# Substitutions in a minibinder against a sugar ABC transporter permease

The target is a sugar ABC transporter permease from Nostocales, possibly just one domain of it.

Target sequence: MISTSNVEITISLAELGLEQEELQTQVRKLLPILREVDGVETADVVTVEQAPPNTKAIGGFVWELLTTKINPANIKSLVGFLAKRFGNTNKKVKIKIERNKGDLNVLELEIGDVKDVEPTLKALQDFLENTK

Starting binder: SEEDLEEVASITMRIDGIEIRVVYYVSKDNRLFRYYYDADTDELLKIEVWDDDADDWYVYWEAN

Folding the sequences together gives this model.
């Protein structure tokens, strides 16, 4: 059985090179779409209270950082969606996945080119198999 | 060749009681490598390369 515990994923848009106004515009377009991805429970912009030290926030939000809770069975689809949306930009979207089972199990992915999608999904599969 | 590798993922996890970092790289000619490091010392322990024909990894280099 696929795990019933949802996983929290952090998505970083910091390396897209977008000016703040364009970044907020892109995030406002992306969030509703993320919320409709199968298995996604929540998707939000990281707040300044939740953010790492020394992050810049506007209006109480760190617009370059998104957090989502998703069923582990659907993470491949989410990664595929992000790769399709951002993979042809020569810019990087970073994804961090932490699993609470097994302590300190962390996957970090970089999505920047469509050719990297298959290798990224292979790393994701290895992570899910080794951290059950 | 190290300068020609693009990092696409990294995993930190426990293997056989040891905390290991595995870093995945893609080369310019689209070969997939994974480098295993001791997470505490940053010592390189093993390099594996993905073999599409075998659908499996093979050991390219391993520390003694």

Every structure and binding outcome below is computed, with no experimental measurement behind it.

## Step 1: Ala9Arg/Thr12Val

On the binder's first strand, Ala9 grazes target Leu107, Glu108, Leu109 and Ala123, while Thr12 forms a backbone hydrogen bond with target Val106. Judged against the starting design, the variant's predicted hold is looser. It cannot be placed reliably on the target, perhaps because arginine is too large for the space alanine occupies. Both substitutions are dropped.

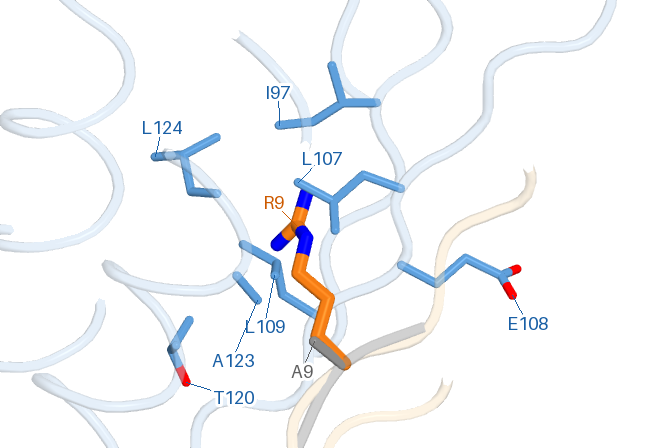
Ala9Arg is overlaid on the earlier pose near target Leu107, Leu109 and Ala123, with the old side chain gray, the new one orange and target residues blue. Dashes in these pictures mark polar contacts in a single prediction; the text follows the consensus of the predictions, so the two can differ.

## Step 2: Glu7Lys/Asp40Asn

Binder Glu7 brushes target Glu110, and Asp40 lies in a loop without lasting target contact. This form is predicted to grip the target far more tightly and becomes the best design so far. Lys7 makes a backbone hydrogen bond to target Lys92, Thr12 now meets target Leu104, and Asn40 stays clear. Removing negative charge beside the target's acidic strand plausibly helps, though neither substitution is tested alone.

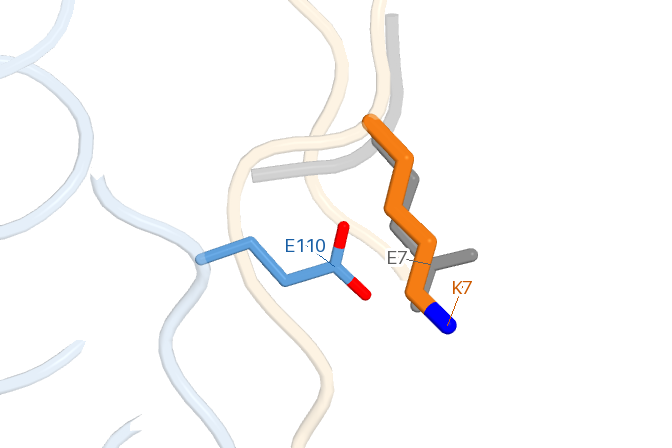
Glu7Lys is shown beside target Glu110.

## Step 3: Ser10His/Tyr24Gly

Binder Ser10 hydrogen-bonds to target Glu108, partly through the backbone. Tyr24, on the second strand, rests against the target helix at Ala123 and Asp126, hydrogen-bonding to the latter. The variant is expected to engage less tightly than the best design so far and is set aside. It shifts to a different pose, with His10 skimming target Asp44 and Gly24 skimming Phe61. Losing the tyrosine ring may remove an anchor for the original site.

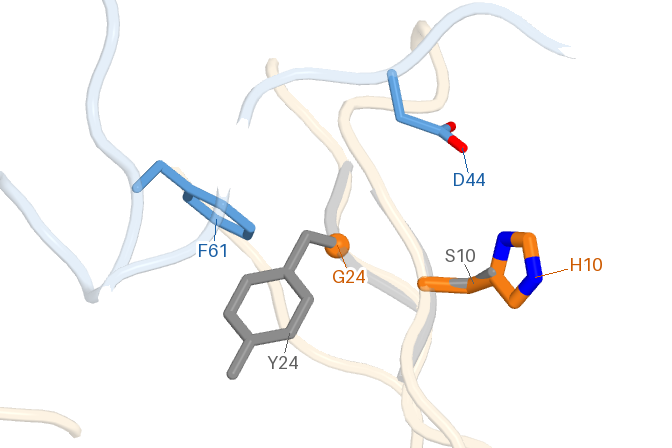
Tyr24Gly and Ser10His appear near target Asp44 and Phe61, with the old binder overlaid on the new pose.

## Step 4: Arg14Phe/Arg34Lys

Binder Arg14 lightly contacts target Asp103 and Asn105, and Arg34, on the third strand, forms a salt bridge with target Asp126. Judged against the best design so far, the predicted hold is much looser, so both arginines stay. Phe14 leans on target Leu104 and Lys34 keeps the bridge, but binder Glu6 loses its salt bridge to target Lys92. These modest changes do not readily explain so large a drop.

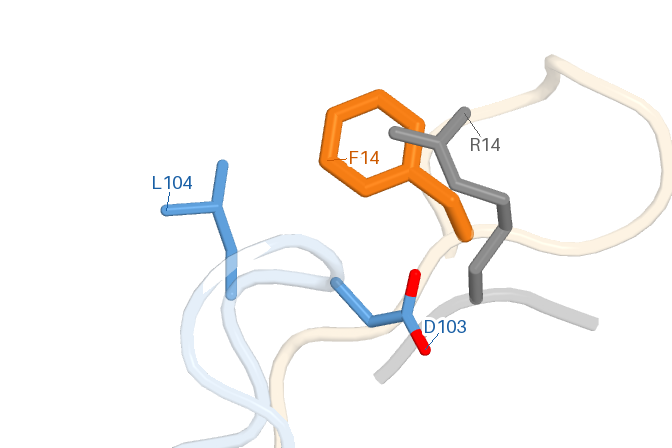
Arg14Phe is shown with target Asp103 and Leu104.

## Step 5: Glu6His/Val8Ile

Binder Glu6 pairs with target Lys92 but sits near the like-charged Asp116. Val8 bonds backbone to backbone with target Glu110 and touches Asp116 and Thr120. This form is modelled to grip more tightly, and both substitutions carry forward. His6 rests against Asp116 and hydrogen-bonds to it, while Ile8 keeps the backbone bond and touches Asp116 and Pro119. Trading repulsion for a hydrogen bond and enlarging a nonpolar side chain could both contribute.

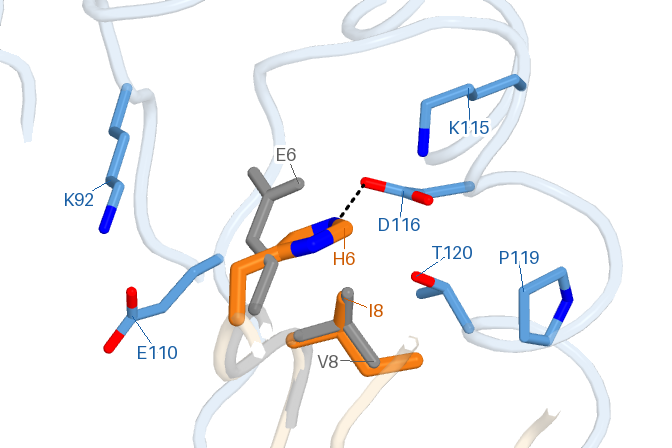
Val8Ile and Glu6His are shown with target Lys92, Glu110, Asp116, Pro119 and Thr120.

## Step 6: Ile8His/Trp50Gln

Binder Ile8 contacts target Glu110, Asp116 and Pro119, and Trp50, on the fourth strand, lies against target Lys122. The variant is predicted to engage far less tightly than the best design so far and is discarded. His8 keeps the backbone bond, touches target Val114, Pro119 and Thr120, and hydrogen-bonds to Thr120. Gln50 contacts and hydrogen-bonds to Lys122, but binder His6 leaves Asp116. The new bonds apparently cannot repay that loss and the removal of nonpolar surface.

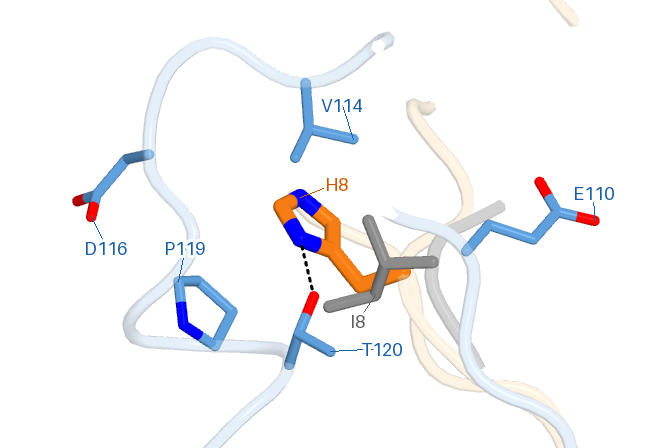
Ile8His is shown with target Glu110, Val114, Asp116, Pro119 and Thr120.

## Step 7: Lys7Ile/Ala9Leu/Ser10Asp/Arg14Pro

In the current model, binder Lys7 forms a salt bridge with target Glu110, and Ser10 pairs with the backbone of Glu108. Ala9 grazes target Glu108, Leu109 and Ala123, and Arg14 skims the stretch from Gly102 to Asn105. The computed hold is much looser, and the set is dropped. No dependable pose emerges. Leucine may crowd the interface, aspartate may repel Glu108, and proline may disrupt the strand.

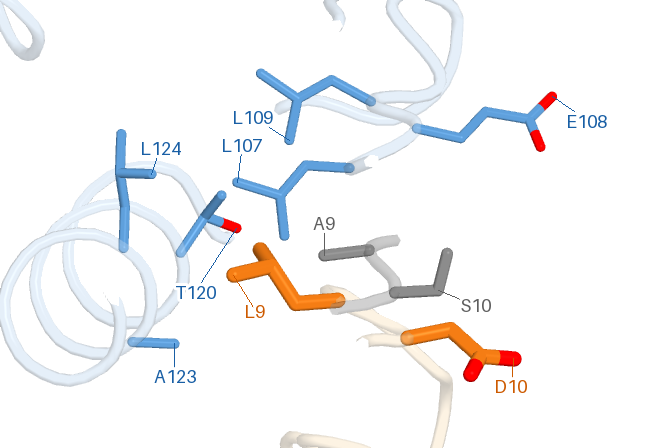
Ala9Leu and Ser10Asp are shown near target Leu107, Glu108, Leu109 and Ala123.

## Step 8: Ala9Asn/Ile11Val/Val26Tyr/Trp57His

Binder Ala9 lies close to target Leu109 and Ala123, and Ile11 nestles against Leu107 and Phe127. Val26 covers target Pro119, while Trp57, on the fifth strand, brushes Asp126. This form is expected to grip far less tightly and is not kept. Its position on the target is uncertain. Putting polar asparagine in a nonpolar space and shortening Ile11 are possible causes.

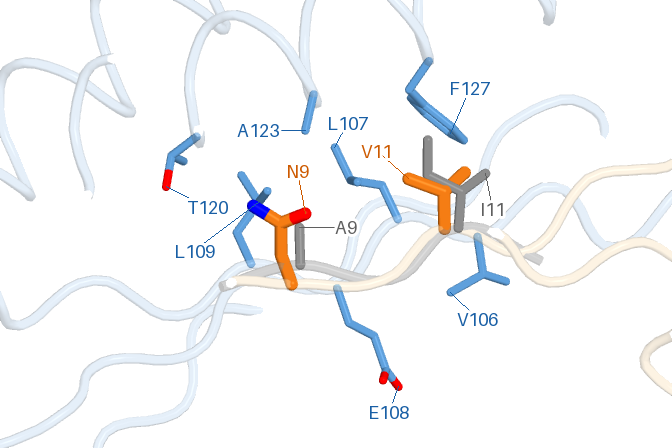
Ile11Val and Ala9Asn are shown near target Leu107, Leu109, Ala123 and Phe127.

## Step 9: Tyr24Arg/Trp50Asp

Binder Tyr24 contacts target Ala123 and Asp126, and Trp50 rests on target Lys122. The variant is predicted to engage less tightly than the best design so far, so both aromatics remain. Arg24 touches Ala123 and bridges to Asp126, but binder Arg34 loses its own bridge there. Asp50 makes no lasting contact, and binder Leu32 parts from Lys122. The arginines seem to compete for one partner while the lysine loses nonpolar cover.

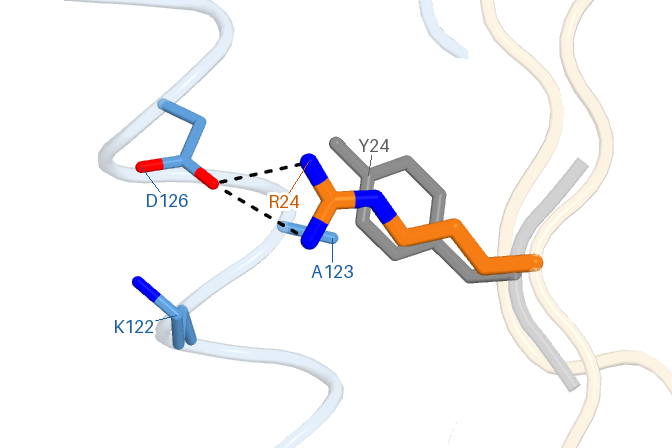
Tyr24Arg is shown with target Lys122, Ala123 and Asp126.

## Step 10: Ser10Thr/Thr12Tyr/Ile15His/Val23Pro

Binder Ser10 and Thr12 pair with the backbone of target Glu108 and Val106, respectively. Ile15 and Val23 have no persistent target contact. Judged against the best design so far, the predicted hold is firmer, and all four substitutions are kept.

Both backbone pairings survive, and Tyr12 lies across Val106 and Glu108, hydrogen-bonding to the glutamate. His15 and Pro23 stay off the target, and binder Ile11 loses contact with target Leu107. The tyrosine's added surface and threonine's preference for strands are plausible contributors, but neither is isolated.

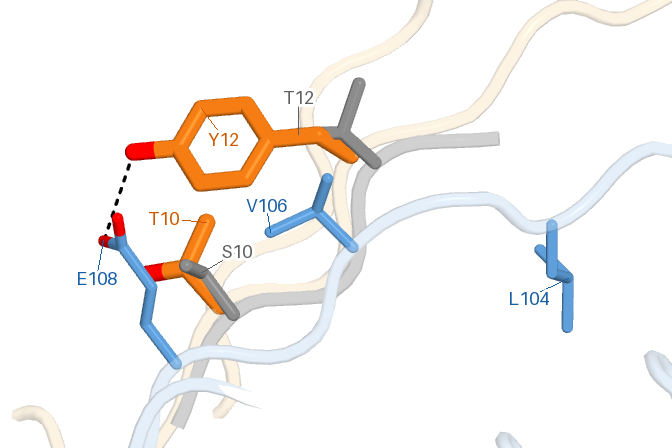
Thr12Tyr and Ser10Thr are shown with target Leu104, Val106 and Glu108.

## Step 11: Arg14Asn/Trp50Glu

Binder Arg14 skims target Asp103 and Asn105, while Trp50 lies along target Lys122. This form is modelled to grip less tightly and is set aside. Asn14 gains a backbone bond with Asp103, binder Lys7 bridges to target Glu110, and Glu50 touches Lys122 without forming a salt bridge. The lysine's hydrocarbon stem may prefer a broad ring, or the charge of Arg14 may be missed.

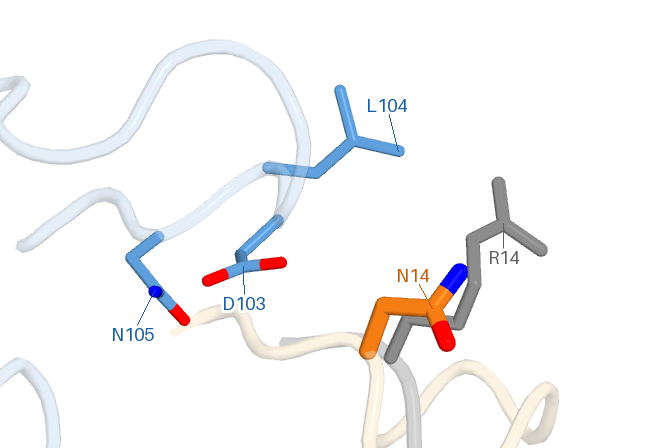
Arg14Asn is shown with target Asp103, Leu104 and Asn105.

## Step 12: Leu32Gly/Trp57Phe

Binder Leu32, on the third strand, sits against target Pro119 and Lys122, and Trp57 now also contacts Lys122. The variant is expected to engage far less tightly than the best design so far and is discarded. Neither new residue stays in touch with the target. Binder Ile8, Ala9 and Ile11 pick up target Thr120, Leu109 and Asp126, respectively, but His6 and Ile8 leave Asp116. Losing bulk against the helix probably lets the binder shift.

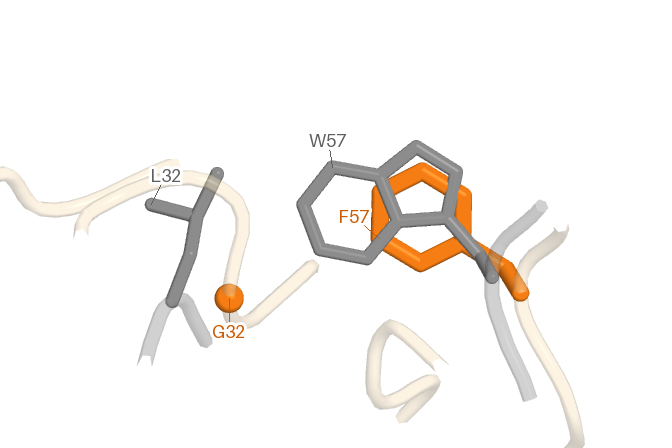
Leu32Gly and Trp57Phe are shown with the old binder overlaid on the new pose and no target residue near enough to draw.

## Step 13: Lys7Ser/Leu32Phe

Binder Lys7 only brushes target Glu110 in this model, and Leu32 covers target Pro119 and Lys122. The computed hold is much looser, and neither substitution is kept. Ser7 and Phe32 have the same partners as before, but binder Trp57 loses Lys122. The larger ring may displace the tryptophan, and serine gives up a positive charge near Glu110.

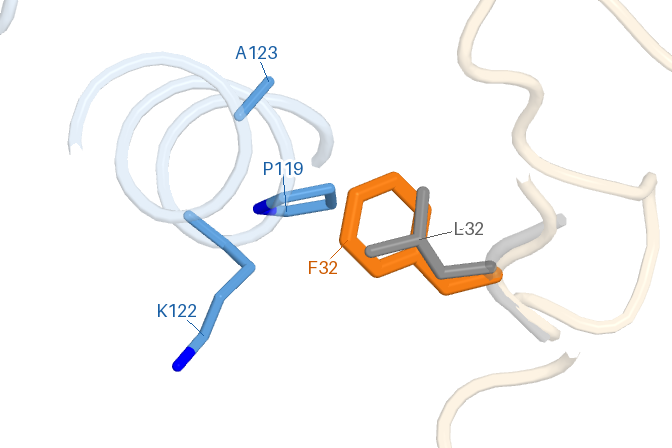
Leu32Phe is shown with target Pro119, Lys122 and Ala123.

## Step 14: Ala9Asn/Thr10Lys/Ile11Phe/Trp50Gln

Binder Ala9 grazes the target strand and Ala123, and Thr10 pairs with the backbone of Glu108. Ile11 touches target Phe127, and Trp50 touches Lys122. This form is predicted to grip far less tightly and is dropped. It finds no reliable placement, possibly because larger side chains at binder positions 9 and 11 obstruct strand pairing.

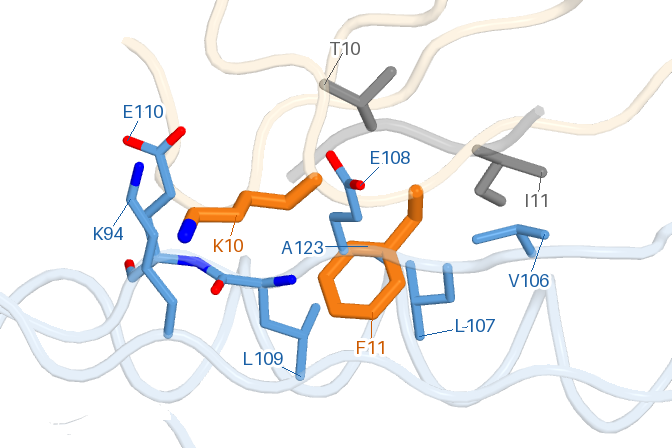
Ile11Phe and Thr10Lys are overlaid on the earlier pose near target Val106, Leu107, Glu108 and Ala123.

## Step 15: Lys7Ile/Leu32Asp

Binder Lys7 lies near target Glu110, and Leu32 rests against target Pro119 and Lys122. The variant is expected to engage far less tightly than the best design so far, which stands. Ile7 still brushes Glu110, but Asp32 has no stable contact. Binder His6 moves from target Asp116 to Glu110, Ile8 adds contacts with Glu110 and Thr120, and Val26 leaves Pro119. A short, charged side chain seems a poor match for this nonpolar patch, despite the nearby lysine.

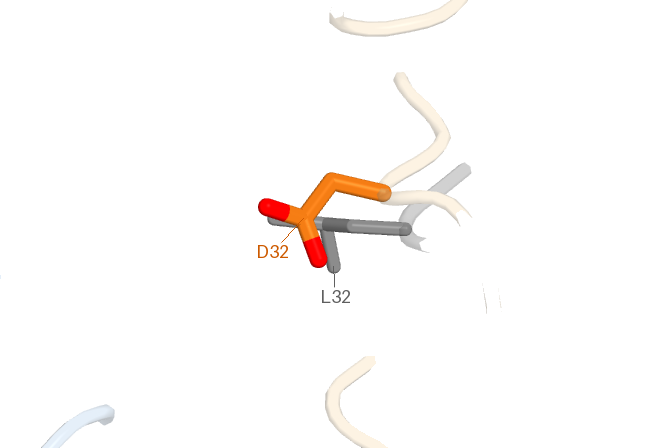
Leu32Asp is shown with the old binder overlaid on the new pose and no target residue within drawing range.

## Step 16: Met13Asn/Arg14Thr/Val26Ala/Leu32Glu

Binder Met13 and Arg14 skim the target around Asp103, Leu104 and Asn105. Val26 and Leu32 share target Pro119, and Leu32 also meets Lys122. The predicted hold is much looser, and the set is discarded. The pose is unresolved, perhaps because both of these nonpolar contacts with Pro119 change at once.

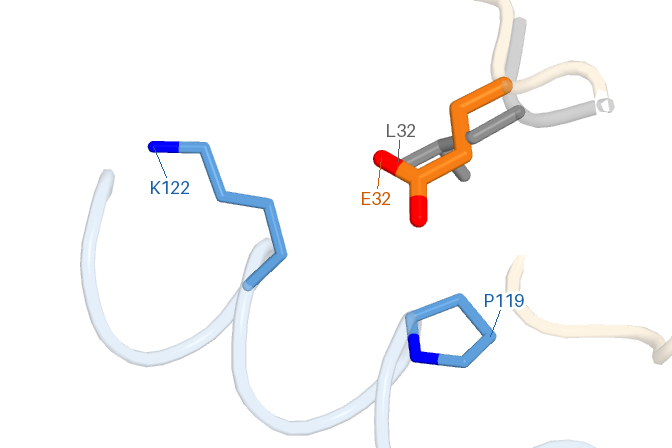
Leu32Glu is overlaid on the earlier pose beside target Pro119 and Lys122.

## The resulting design

The best design overall comes from step 10 and carries Glu6His/Glu7Lys/Val8Ile/Ser10Thr/Thr12Tyr/Ile15His/Val23Pro/Asp40Asn. Its interface is modelled with confidence, and it is predicted to bind far more tightly than the starting design.

Final binder: SEEDLHKIATIYMRHDGIEIRVPYYVSKDNRLFRYYYDANTDELLKIEVWDDDADDWYVYWEAN

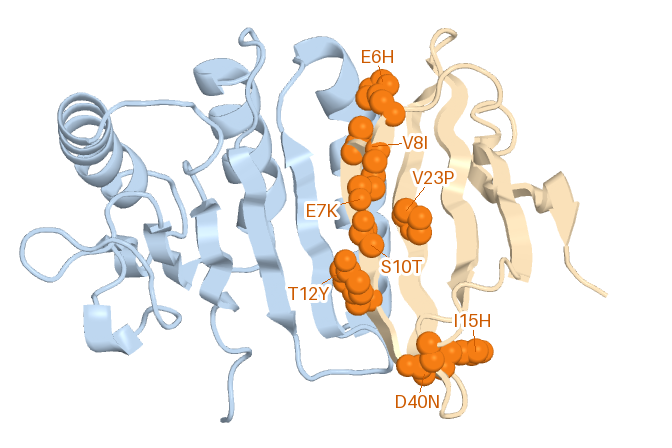
The final complex shows the target in pale blue and the binder in pale orange, with side chains that differ from the start as orange spheres.

## What this target wants from a binder

The predictions favor a binder strand whose positions 8, 10 and 12 pair with the backbone of target Glu110, Glu108 and Val106. Along it, they favor histidine at 6 for target Asp116, lysine at 7 near Glu110, isoleucine at 8 against Pro119, a small alanine at 9, threonine at 10, isoleucine at 11 against Phe127, and tyrosine at 12 across Val106 and Glu108.

Against the target helix, they favor nonpolar side chains: binder Val26 and Leu32 over Pro119, with Leu32, Trp50 and Trp57 along Lys122. Binder Tyr24 and Arg34 supply a hydrogen bond and a salt bridge to target Asp126.

The predictions disfavor acidic residues at binder positions 6 and 7, larger ones at 9, polar replacements for Trp50, and every replacement tried for Arg14 or Leu32. Offering Lys122 an acidic partner at the expense of nonpolar contact never brings a predicted gain. Because every step changes several residues, each of these single-position preferences remains an inference.